# Nanobody variants against an Endozoicomonas HPt domain-containing protein

The surface covered by the binder was a mostly helical patch on an HPt domain-containing protein from Endozoicomonas. It combined hydrophobic side chains with acidic glutamates and a neighbouring glycine and serine.

Target sequence: MIDLGNLQQLTEGDAPLMKTLLDEFLNTTEEDLKCLDTAVEHEKSSEIASLAHRIKGSSMIVGASQLIQLTTELEEAGKQAENDKFSALLSDIRKCYNGVSEAIRNL

Starting nanobody sequence: QLQLVESGGGLVQAGGSMRLSCAASGSLLFFVIGWHRQAPGKQRELVAAIVGDETDYDDSVKGRFTISRDNTKNTVYLQMNSLKVEDTAVYYCARRVPYFPRVVYWGQGTQVTVSS

Predicted starting complex, target first:
Amino acid sequence: MIDLGNLQQLTEGDAPLMKTLLDEFLNTTEEDLKCLDTAVEHEKSSEIASLAHRIKGSSMIVGASQLIQLTTELEEAGKQAENDKFSALLSDIRKCYNGVSEAIRNL
Amino acid sequence: QLQLVESGGGLVQAGGSMRLSCAASGSLLFFVIGWHRQAPGKQRELVAAIVGDETDYDDSVKGRFTISRDNTKNTVYLQMNSLKVEDTAVYYCARRVPYFPRVVYWGQGTQVTVSS
Repeated sequence: MIDLGNLQQLTEGDAPLMKTLLDEFLNTTEEDLKCLDTAVEHEKSSEIASLAHRIKGSSMIVGASQLIQLTTELEEAGKQAENDKFSALLSDIRKCYNGVSEAIRNL
Repeated sequence: QLQLVESGGGLVQAGGSMRLSCAASGSLLFFVIGWHRQAPGKQRELVAAIVGDETDYDDSVKGRFTISRDNTKNTVYLQMNSLKVEDTAVYYCARRVPYFPRVVYWGQGTQVTVSS
């Protein structure tokens, strides 16, 4: 579900810092997903690409590979204004995020 | 524990130069490193930032200040030239994690006083 290797390398194994970054990932991503709901509803493709890009970046730091894949697809769709893809990709992202967030909370 | 320690501040005449140092107890790799300043009665403001080889400067210091990094010493420098009285402030080094804007680690600060 997640691979902590990058996070361990970045933090040099500092457990308080790792916990801080994992907690911030959850908080920021939950906020971004709420913003994505609105952006998808209003078909704001440029905003969708920006939000997907941010989730992709933080997902790379915490090692959530499936979330990286899905947010990459949503970012691309947003850049190309492929509006009919947004709802399905966001649904897949939310399902993936639920699994990732559960794994983080069970650490 | 990842700590940041600023040094190099002090008193300098207007038109003079000063170099600030920010030493980290751990690696600065993958972090955005910035210098901020807070003048008396004012809000803390970003002065300069560096990530990788890319730098960014506040308009008020462009052409006068230079940020640089020595990764072998885990140290970031702020070279300040053509100093003005308005540059008087406490200067803080900060470390930010990319994509996590709320995770910021601050040094204790070093006073820079520019006298006319």

All structures and binding outcomes described here were predicted by computation, and none was measured. Numbering runs sequentially along each chain and follows no antibody scheme. Each trial mutated the running best, which at first was the starting nanobody.

## Trial 1: R to K at position 102

With R to K at position 102, predicted binding stayed about where it was. In the binder's CDR3 loop, R102 had formed salt bridges with target E24 and E31, whereas K102 only grazed E24. Those bridges apparently contributed little, and the starting design remained the running best.

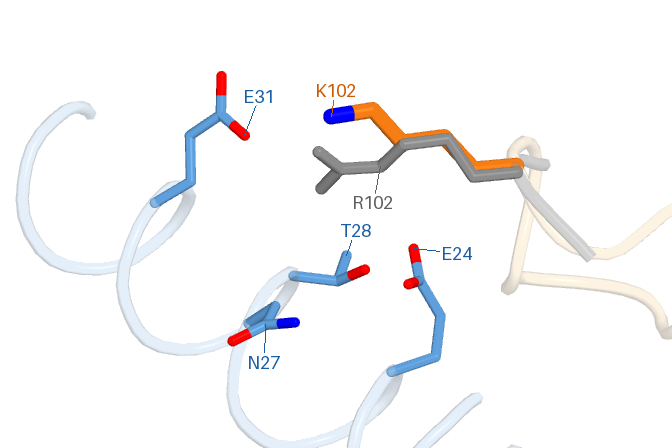
R to K at position 102, with the old side chain gray, the new one orange, and target E24, N27, T28 and E31 blue. These views use one predicted model apiece and draw its polar contacts as dashes; the text counts only contacts that most of the models share.

## Trial 2: S to D at position 27, V to I at 103, Y to N at 105

For these three mutations together, modelled binding held. Binder position 27, in CDR1, lost a backbone hydrogen bond to target E12, position 103 left L21 and E24, and position 105 left L17. Binder R102 also lost its bridge to E31. New contacts from binder V97, P101 and R102 to target I61, T28 and T20, respectively, may have compensated. The mutations were not kept.

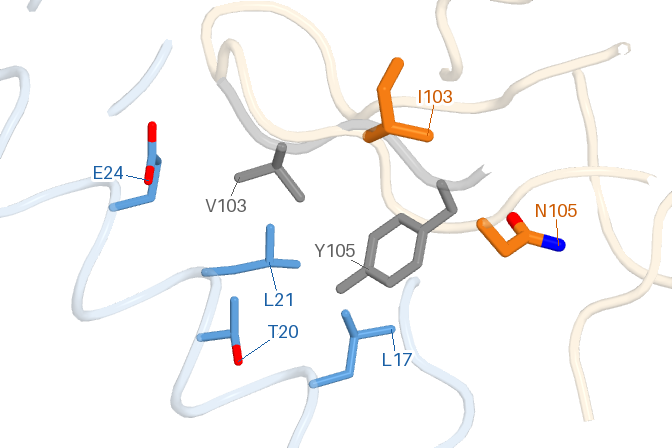
V to I at position 103 and Y to N at 105, with target L17, T20, L21 and E24.

## Trial 3: F to E at position 30

The prediction for F to E at position 30 was essentially unchanged affinity. Both side chains rested against target L10, suggesting that this CDR1 contact did not require an aromatic ring. F30 was retained.

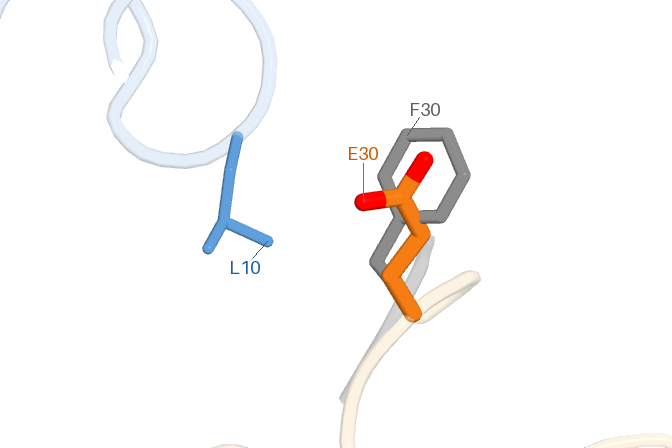
F to E at position 30, with target L10.

## Trial 4: V to Y at position 103

After V to Y at position 103, computed target engagement was comparable to the running best. Tyrosine gave up valine's contacts with target L21 and E24, and binder R102 traded its E31 salt bridge for a backbone hydrogen bond to E24. Binder V97 and P101 reached target I61 and T28, possibly offsetting the losses. V103 stayed.

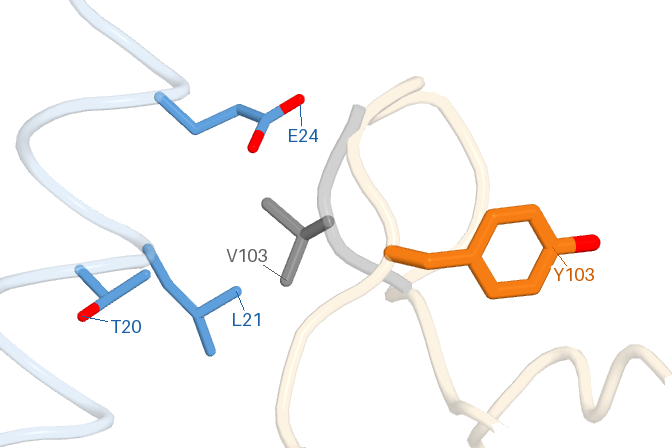
V to Y at position 103, with target T20, L21 and E24.

## Trial 5: V to Q at position 104

The binder was changed by V to Q at position 104, and predicted binding was enhanced. Valine had made no lasting contact, while the longer glutamine lay against target L17. The pose shifted: binder V97 met target I61, F30 left L10, and R102 exchanged its packing and salt bridge with E24 for a backbone hydrogen bond. The gain could have come from the new contact or the wider rearrangement. This variant became the running best.

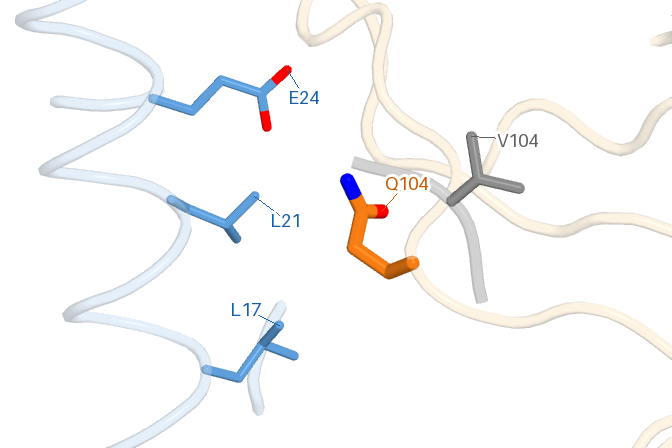
V to Q at position 104, with target L17, L21 and E24.

## Trial 6: P to W at position 98

When it came to P to W at position 98, predicted binding got far worse. Proline had only brushed target I61, yet the variant could not be placed reliably. Proline's restricted backbone may have shaped CDR3, or tryptophan may have been too bulky. P98 was retained.

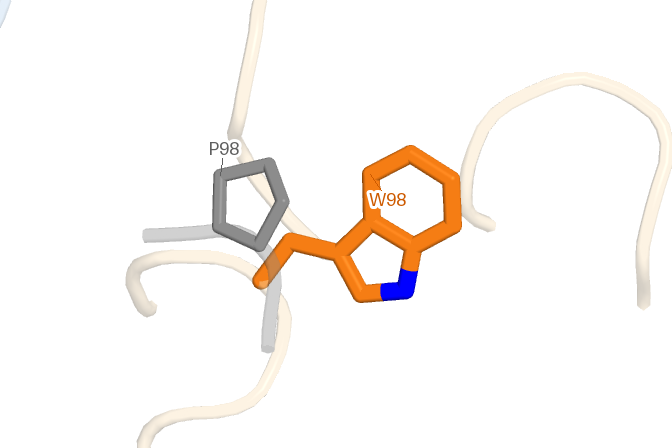
P to W at position 98, with no target residue close enough to draw.

## Trial 7: Y to P at position 99, F to W at 100, R to N at 102

Under this combination, modelled binding worsened greatly, and no dependable pose emerged. Binder Y99 had covered target G57 and S58, F100 had nestled among L21, E24, F25, S58 and I61, and R102 had hydrogen-bonded to E24. No single mutation could be blamed, and all were dropped.

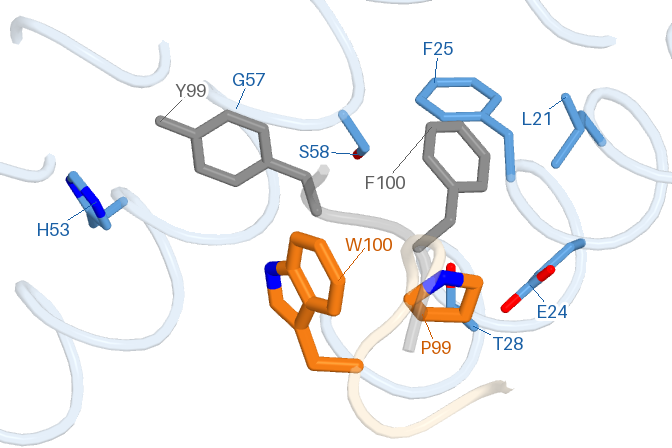
F to W at position 100 and Y to P at 99, overlaid on the earlier pose, with target residues including L21, F25, G57 and S58.

## Trial 8: F to W at position 31

For F to W at position 31, the predicted outcome was a loss of affinity. The larger CDR1 ring kept target L10 and added L17. Elsewhere, binder P101 reached target T28, Y105 met L17, and Q104 hydrogen-bonded to E24. These added contacts did not explain the decline. F31 stayed.

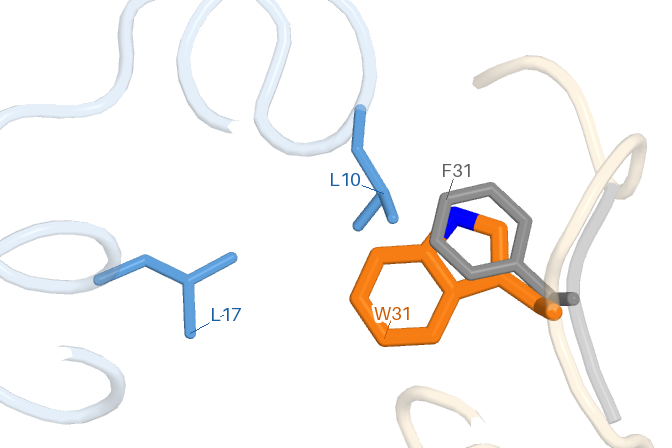
F to W at position 31, with target L10 and L17.

## Trial 9: V to S at position 97

V to S at position 97 sharply reduced computed engagement relative to the running best. Valine had leaned on target I61, whereas the serine variant had no reliable placement. A small polar side chain was probably a poor match for this hydrophobic spot, and V97 was kept.

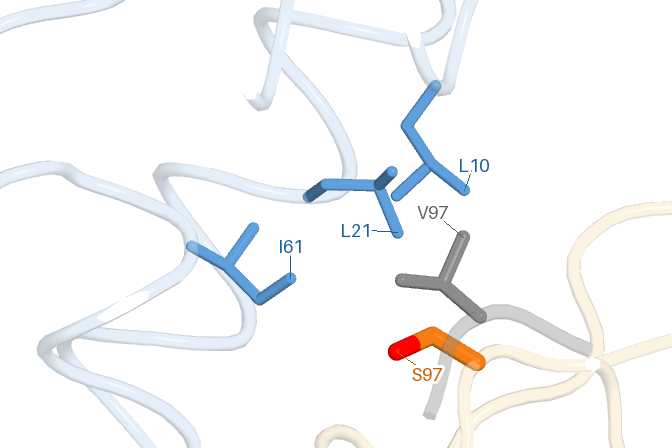
V to S at position 97, with target L10, L21 and I61.

## Trial 10: Y to N at position 99, P to L at 101, R to Y at 102

These three CDR3 mutations were followed by stronger predicted binding. Binder N99 kept target G57 but lost S58. L101 made a backbone hydrogen bond to target E24, which proline had only skimmed; unlike proline, leucine has a backbone NH to donate. Y102 preserved its position's backbone bond to E24 and spread over target L17, T20 and L21, a largely nonpolar surface suited to a ring.

Binder R95 also gained a salt bridge to target E12, V97 reached L10, and Q104 hydrogen-bonded to the L10 backbone. The credit belonged to the set, which was carried forward as the running best.

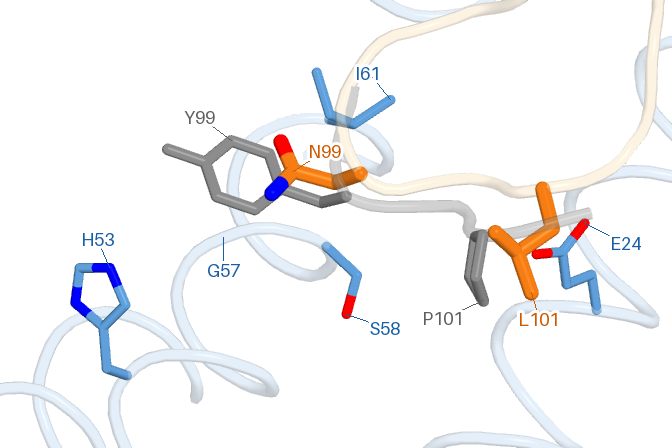
Y to N at position 99 and P to L at 101, with target E24, H53, G57, S58 and I61.

## Trial 11: Y to L at position 102

With Y to L at position 102, predicted binding got worse. Leucine still touched target L17, T20 and L21 and kept the backbone bond to E24, so the contacts alone gave no explanation. A flat ring may simply have fitted more closely. Y102 stayed.

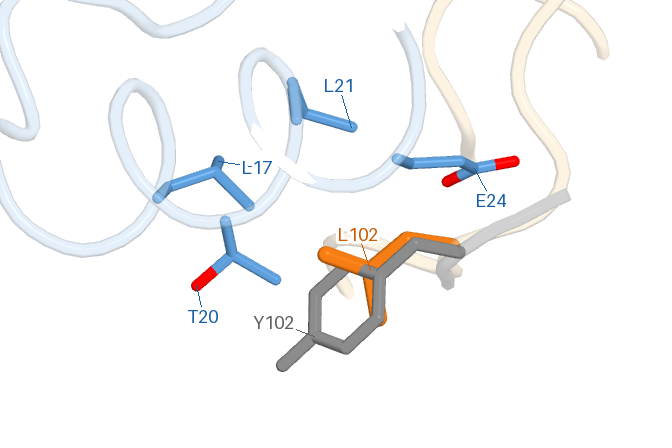
Y to L at position 102, with target L17, T20, L21 and E24.

## Trial 12: Y to R at position 102

On restoring arginine at position 102, modelled binding worsened severely. Tyrosine's contacts with target L17, T20 and L21 gave way to an uncertain pose. Arginine had been accommodated in earlier designs, so its effect seemed to depend on binder positions 99 and 101. The reversal was discarded.

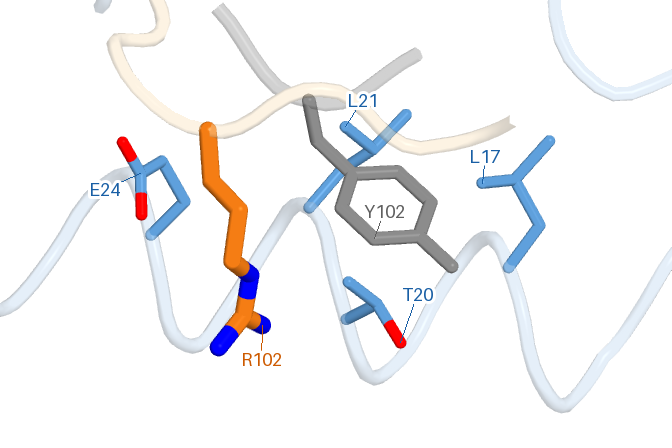
Y to R at position 102, with target L17, T20, L21 and E24.

## Trial 13: N to T at position 99

The prediction for N to T at position 99 was a large loss of affinity. Both residues sat against target G57, leaving the drop unexplained by contacts. Threonine branches next to the backbone and might have strained the loop. It was not kept.

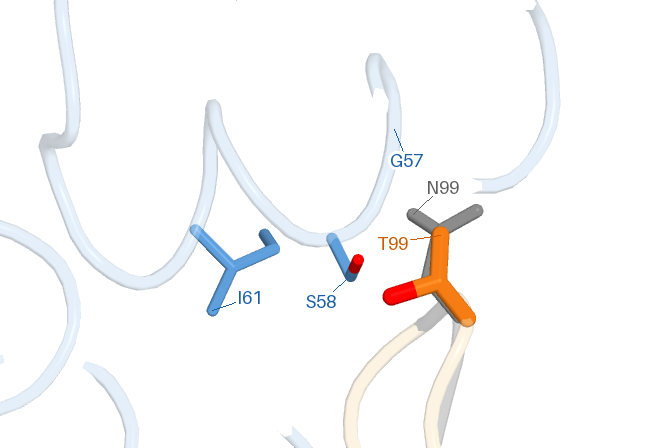
N to T at position 99, with target G57, S58 and I61.

## Trial 14: F to I at position 100

After F to I at position 100, computed engagement fell far below the running best, with no trustworthy pose. Phenylalanine had occupied the space among target L21, E24, F25, S58 and I61. Isoleucine is also hydrophobic, so the ring's size and shape probably mattered. F100 was retained.

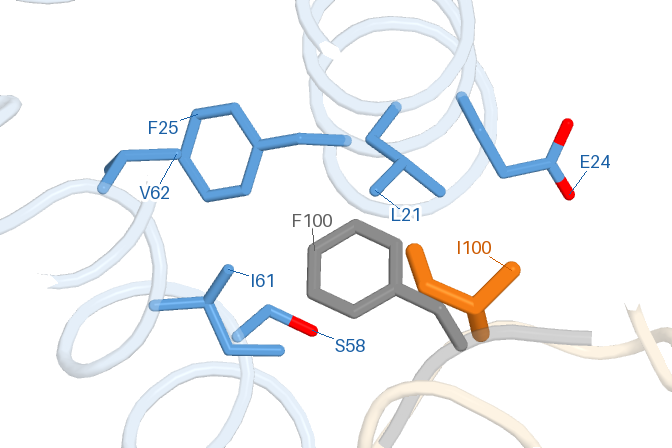
F to I at position 100, with target L21, E24, F25, S58, I61 and V62.

## Trial 15: F to L at position 31, F to Y at 100, L to F at 101

The binder received these mutations together, and predicted binding was greatly impaired. Binder F31 had touched target L10, F100 had sat beside F25 and I61, and L101 had bonded to E24; the variant had no convincing placement. Burying a hydroxyl at position 100 may have been costly, but that mutation was not isolated. None was kept.

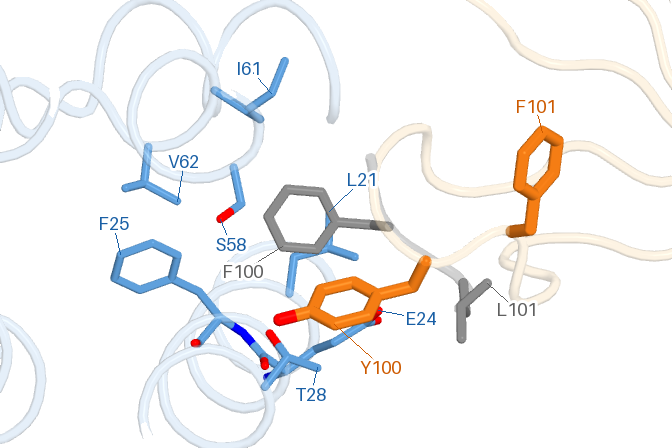
F to Y at position 100 and L to F at 101, overlaid on the earlier pose, with target residues including L21, E24, F25 and I61.

## Trial 16: R to E at position 95, F to L at 100, L to H at 101

With this set, predicted binding got much worse and the pose became uncertain. It reversed the binder charge paired with target E12, removed the F100 ring, and replaced a residue whose backbone had bonded to target E24. Charge repulsion and lost packing were both plausible causes. The running best stood.

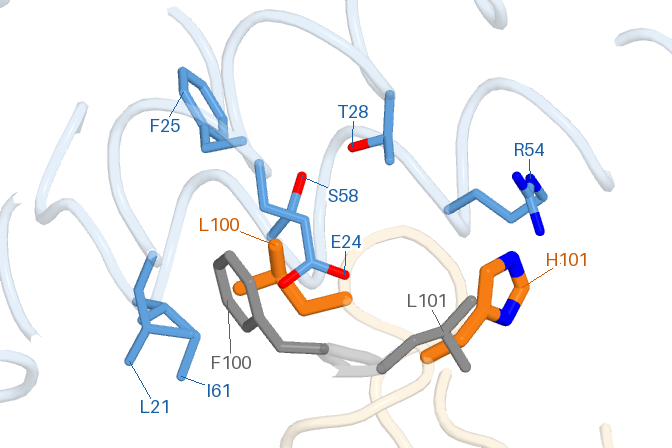
F to L at position 100 and L to H at 101, with target residues including L21, E24, F25 and R54.

## Trial 17: Y to G at position 102

For Y to G at position 102, modelled binding worsened steeply, leaving no dependable pose. Glycine offered no side chain to cover target L17, T20 and L21, and its flexibility may have loosened the backbone that bonded to E24. Y102 stayed.

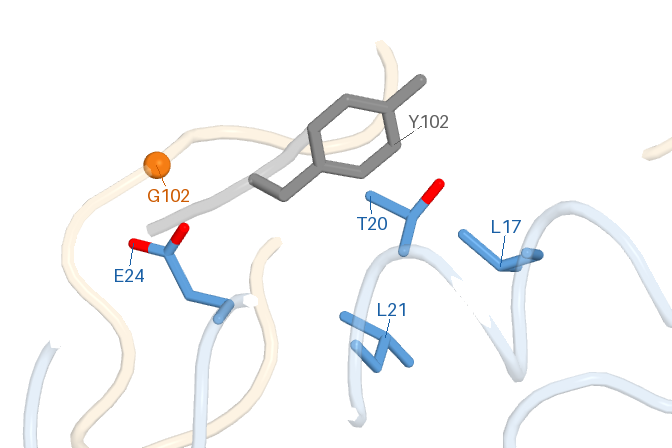
Y to G at position 102, with target L17, T20, L21 and E24.

## Trial 18: L to T at position 101, Y to T at 102, Y to H at 105

The predicted outcome of these mutations was little change in affinity. Both threonines kept the backbone bonds to target E24 and added further hydrogen bonds to it. Binder T102 still touched L21 but lost L17 and T20, while H105, like tyrosine, only grazed target E12. Polar bonding may have made up for reduced packing. The set was not carried forward.

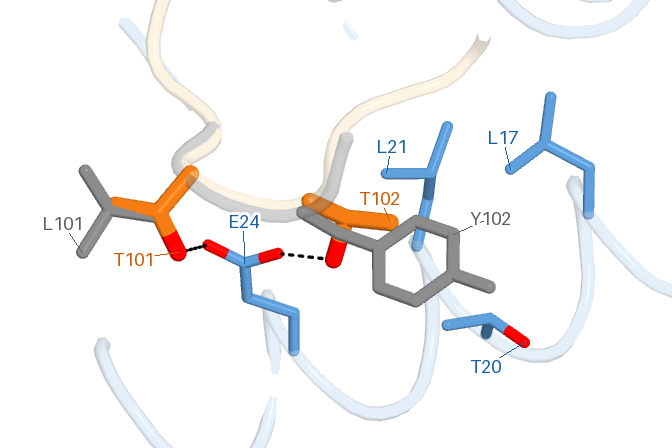
Y to T at position 102 and L to T at 101, with target L17, T20, L21 and E24.

## Trial 19: N to Y at position 99

N to Y at position 99 improved computed engagement relative to the running best. Asparagine had touched only target G57, whereas tyrosine extended across G57, S58 and M60. Glycine leaves an open spot on a helix, which probably suited a flat ring. The mutation was kept, and it suggested that trial 10 had gained despite its asparagine.

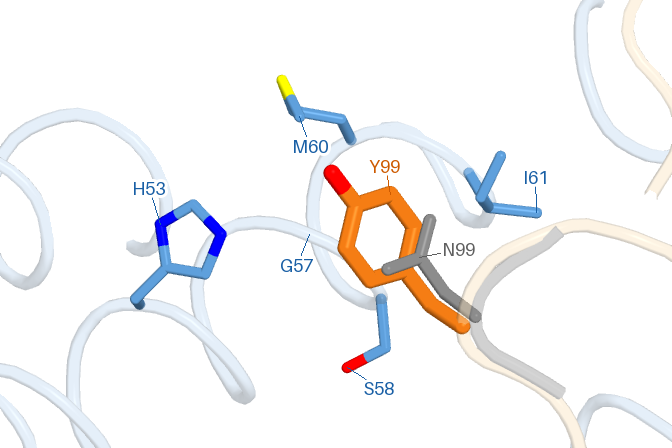
N to Y at position 99, with target H53, G57, S58, M60 and I61.

## The final design

The trial 19 variant was the best overall: QLQLVESGGGLVQAGGSMRLSCAASGSLLFFVIGWHRQAPGKQRELVAAIVGDETDYDDSVKGRFTISRDNTKNTVYLQMNSLKVEDTAVYYCARRVPYFLYVQYWGQGTQVTVSS

It differed from the start by P to L at position 101, R to Y at 102 and V to Q at 104. Its predicted binding was far better than that of the starting nanobody, with moderate confidence in the modelled interface.

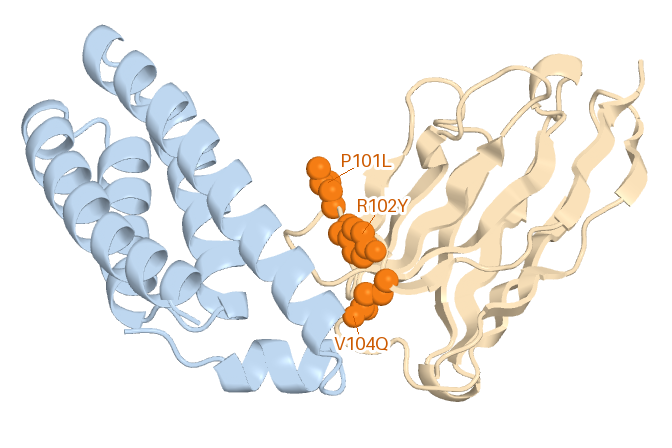
The final complex, with the target pale blue, the binder pale orange, and side chains that differ from the start as orange spheres.

## What this target wants from a binder

The predictions favored an interface carried by CDR3, with aromatic residues at three sites: binder F100 among target L21, E24, F25, S58 and I61, Y99 over G57, S58 and M60, and Y102 across L17, T20 and L21. Hydrophobic support came from binder V97 against target L10, L21 and I61, and from F31 in CDR1 against L10.

The favored polar contacts were backbone hydrogen bonds from binder positions 101 and 102 to target E24, and a glutamine at 104 that touched target L17 and bonded to the L10 backbone. Binder Y105 hydrogen-bonded to target E12 in the final model, although that position had tolerated change. Threonines at 101 and 102, tested together with H105, offered a comparable alternative.

The predictions argued against replacing the F100 ring, enlarging F31 or P98 to tryptophan, and placing serine at 97 or threonine at 99. In the remodelled loop, they also disfavored leucine at 102, and arginine or glycine much more so. Extra contacts alone did not reliably bring better predicted binding.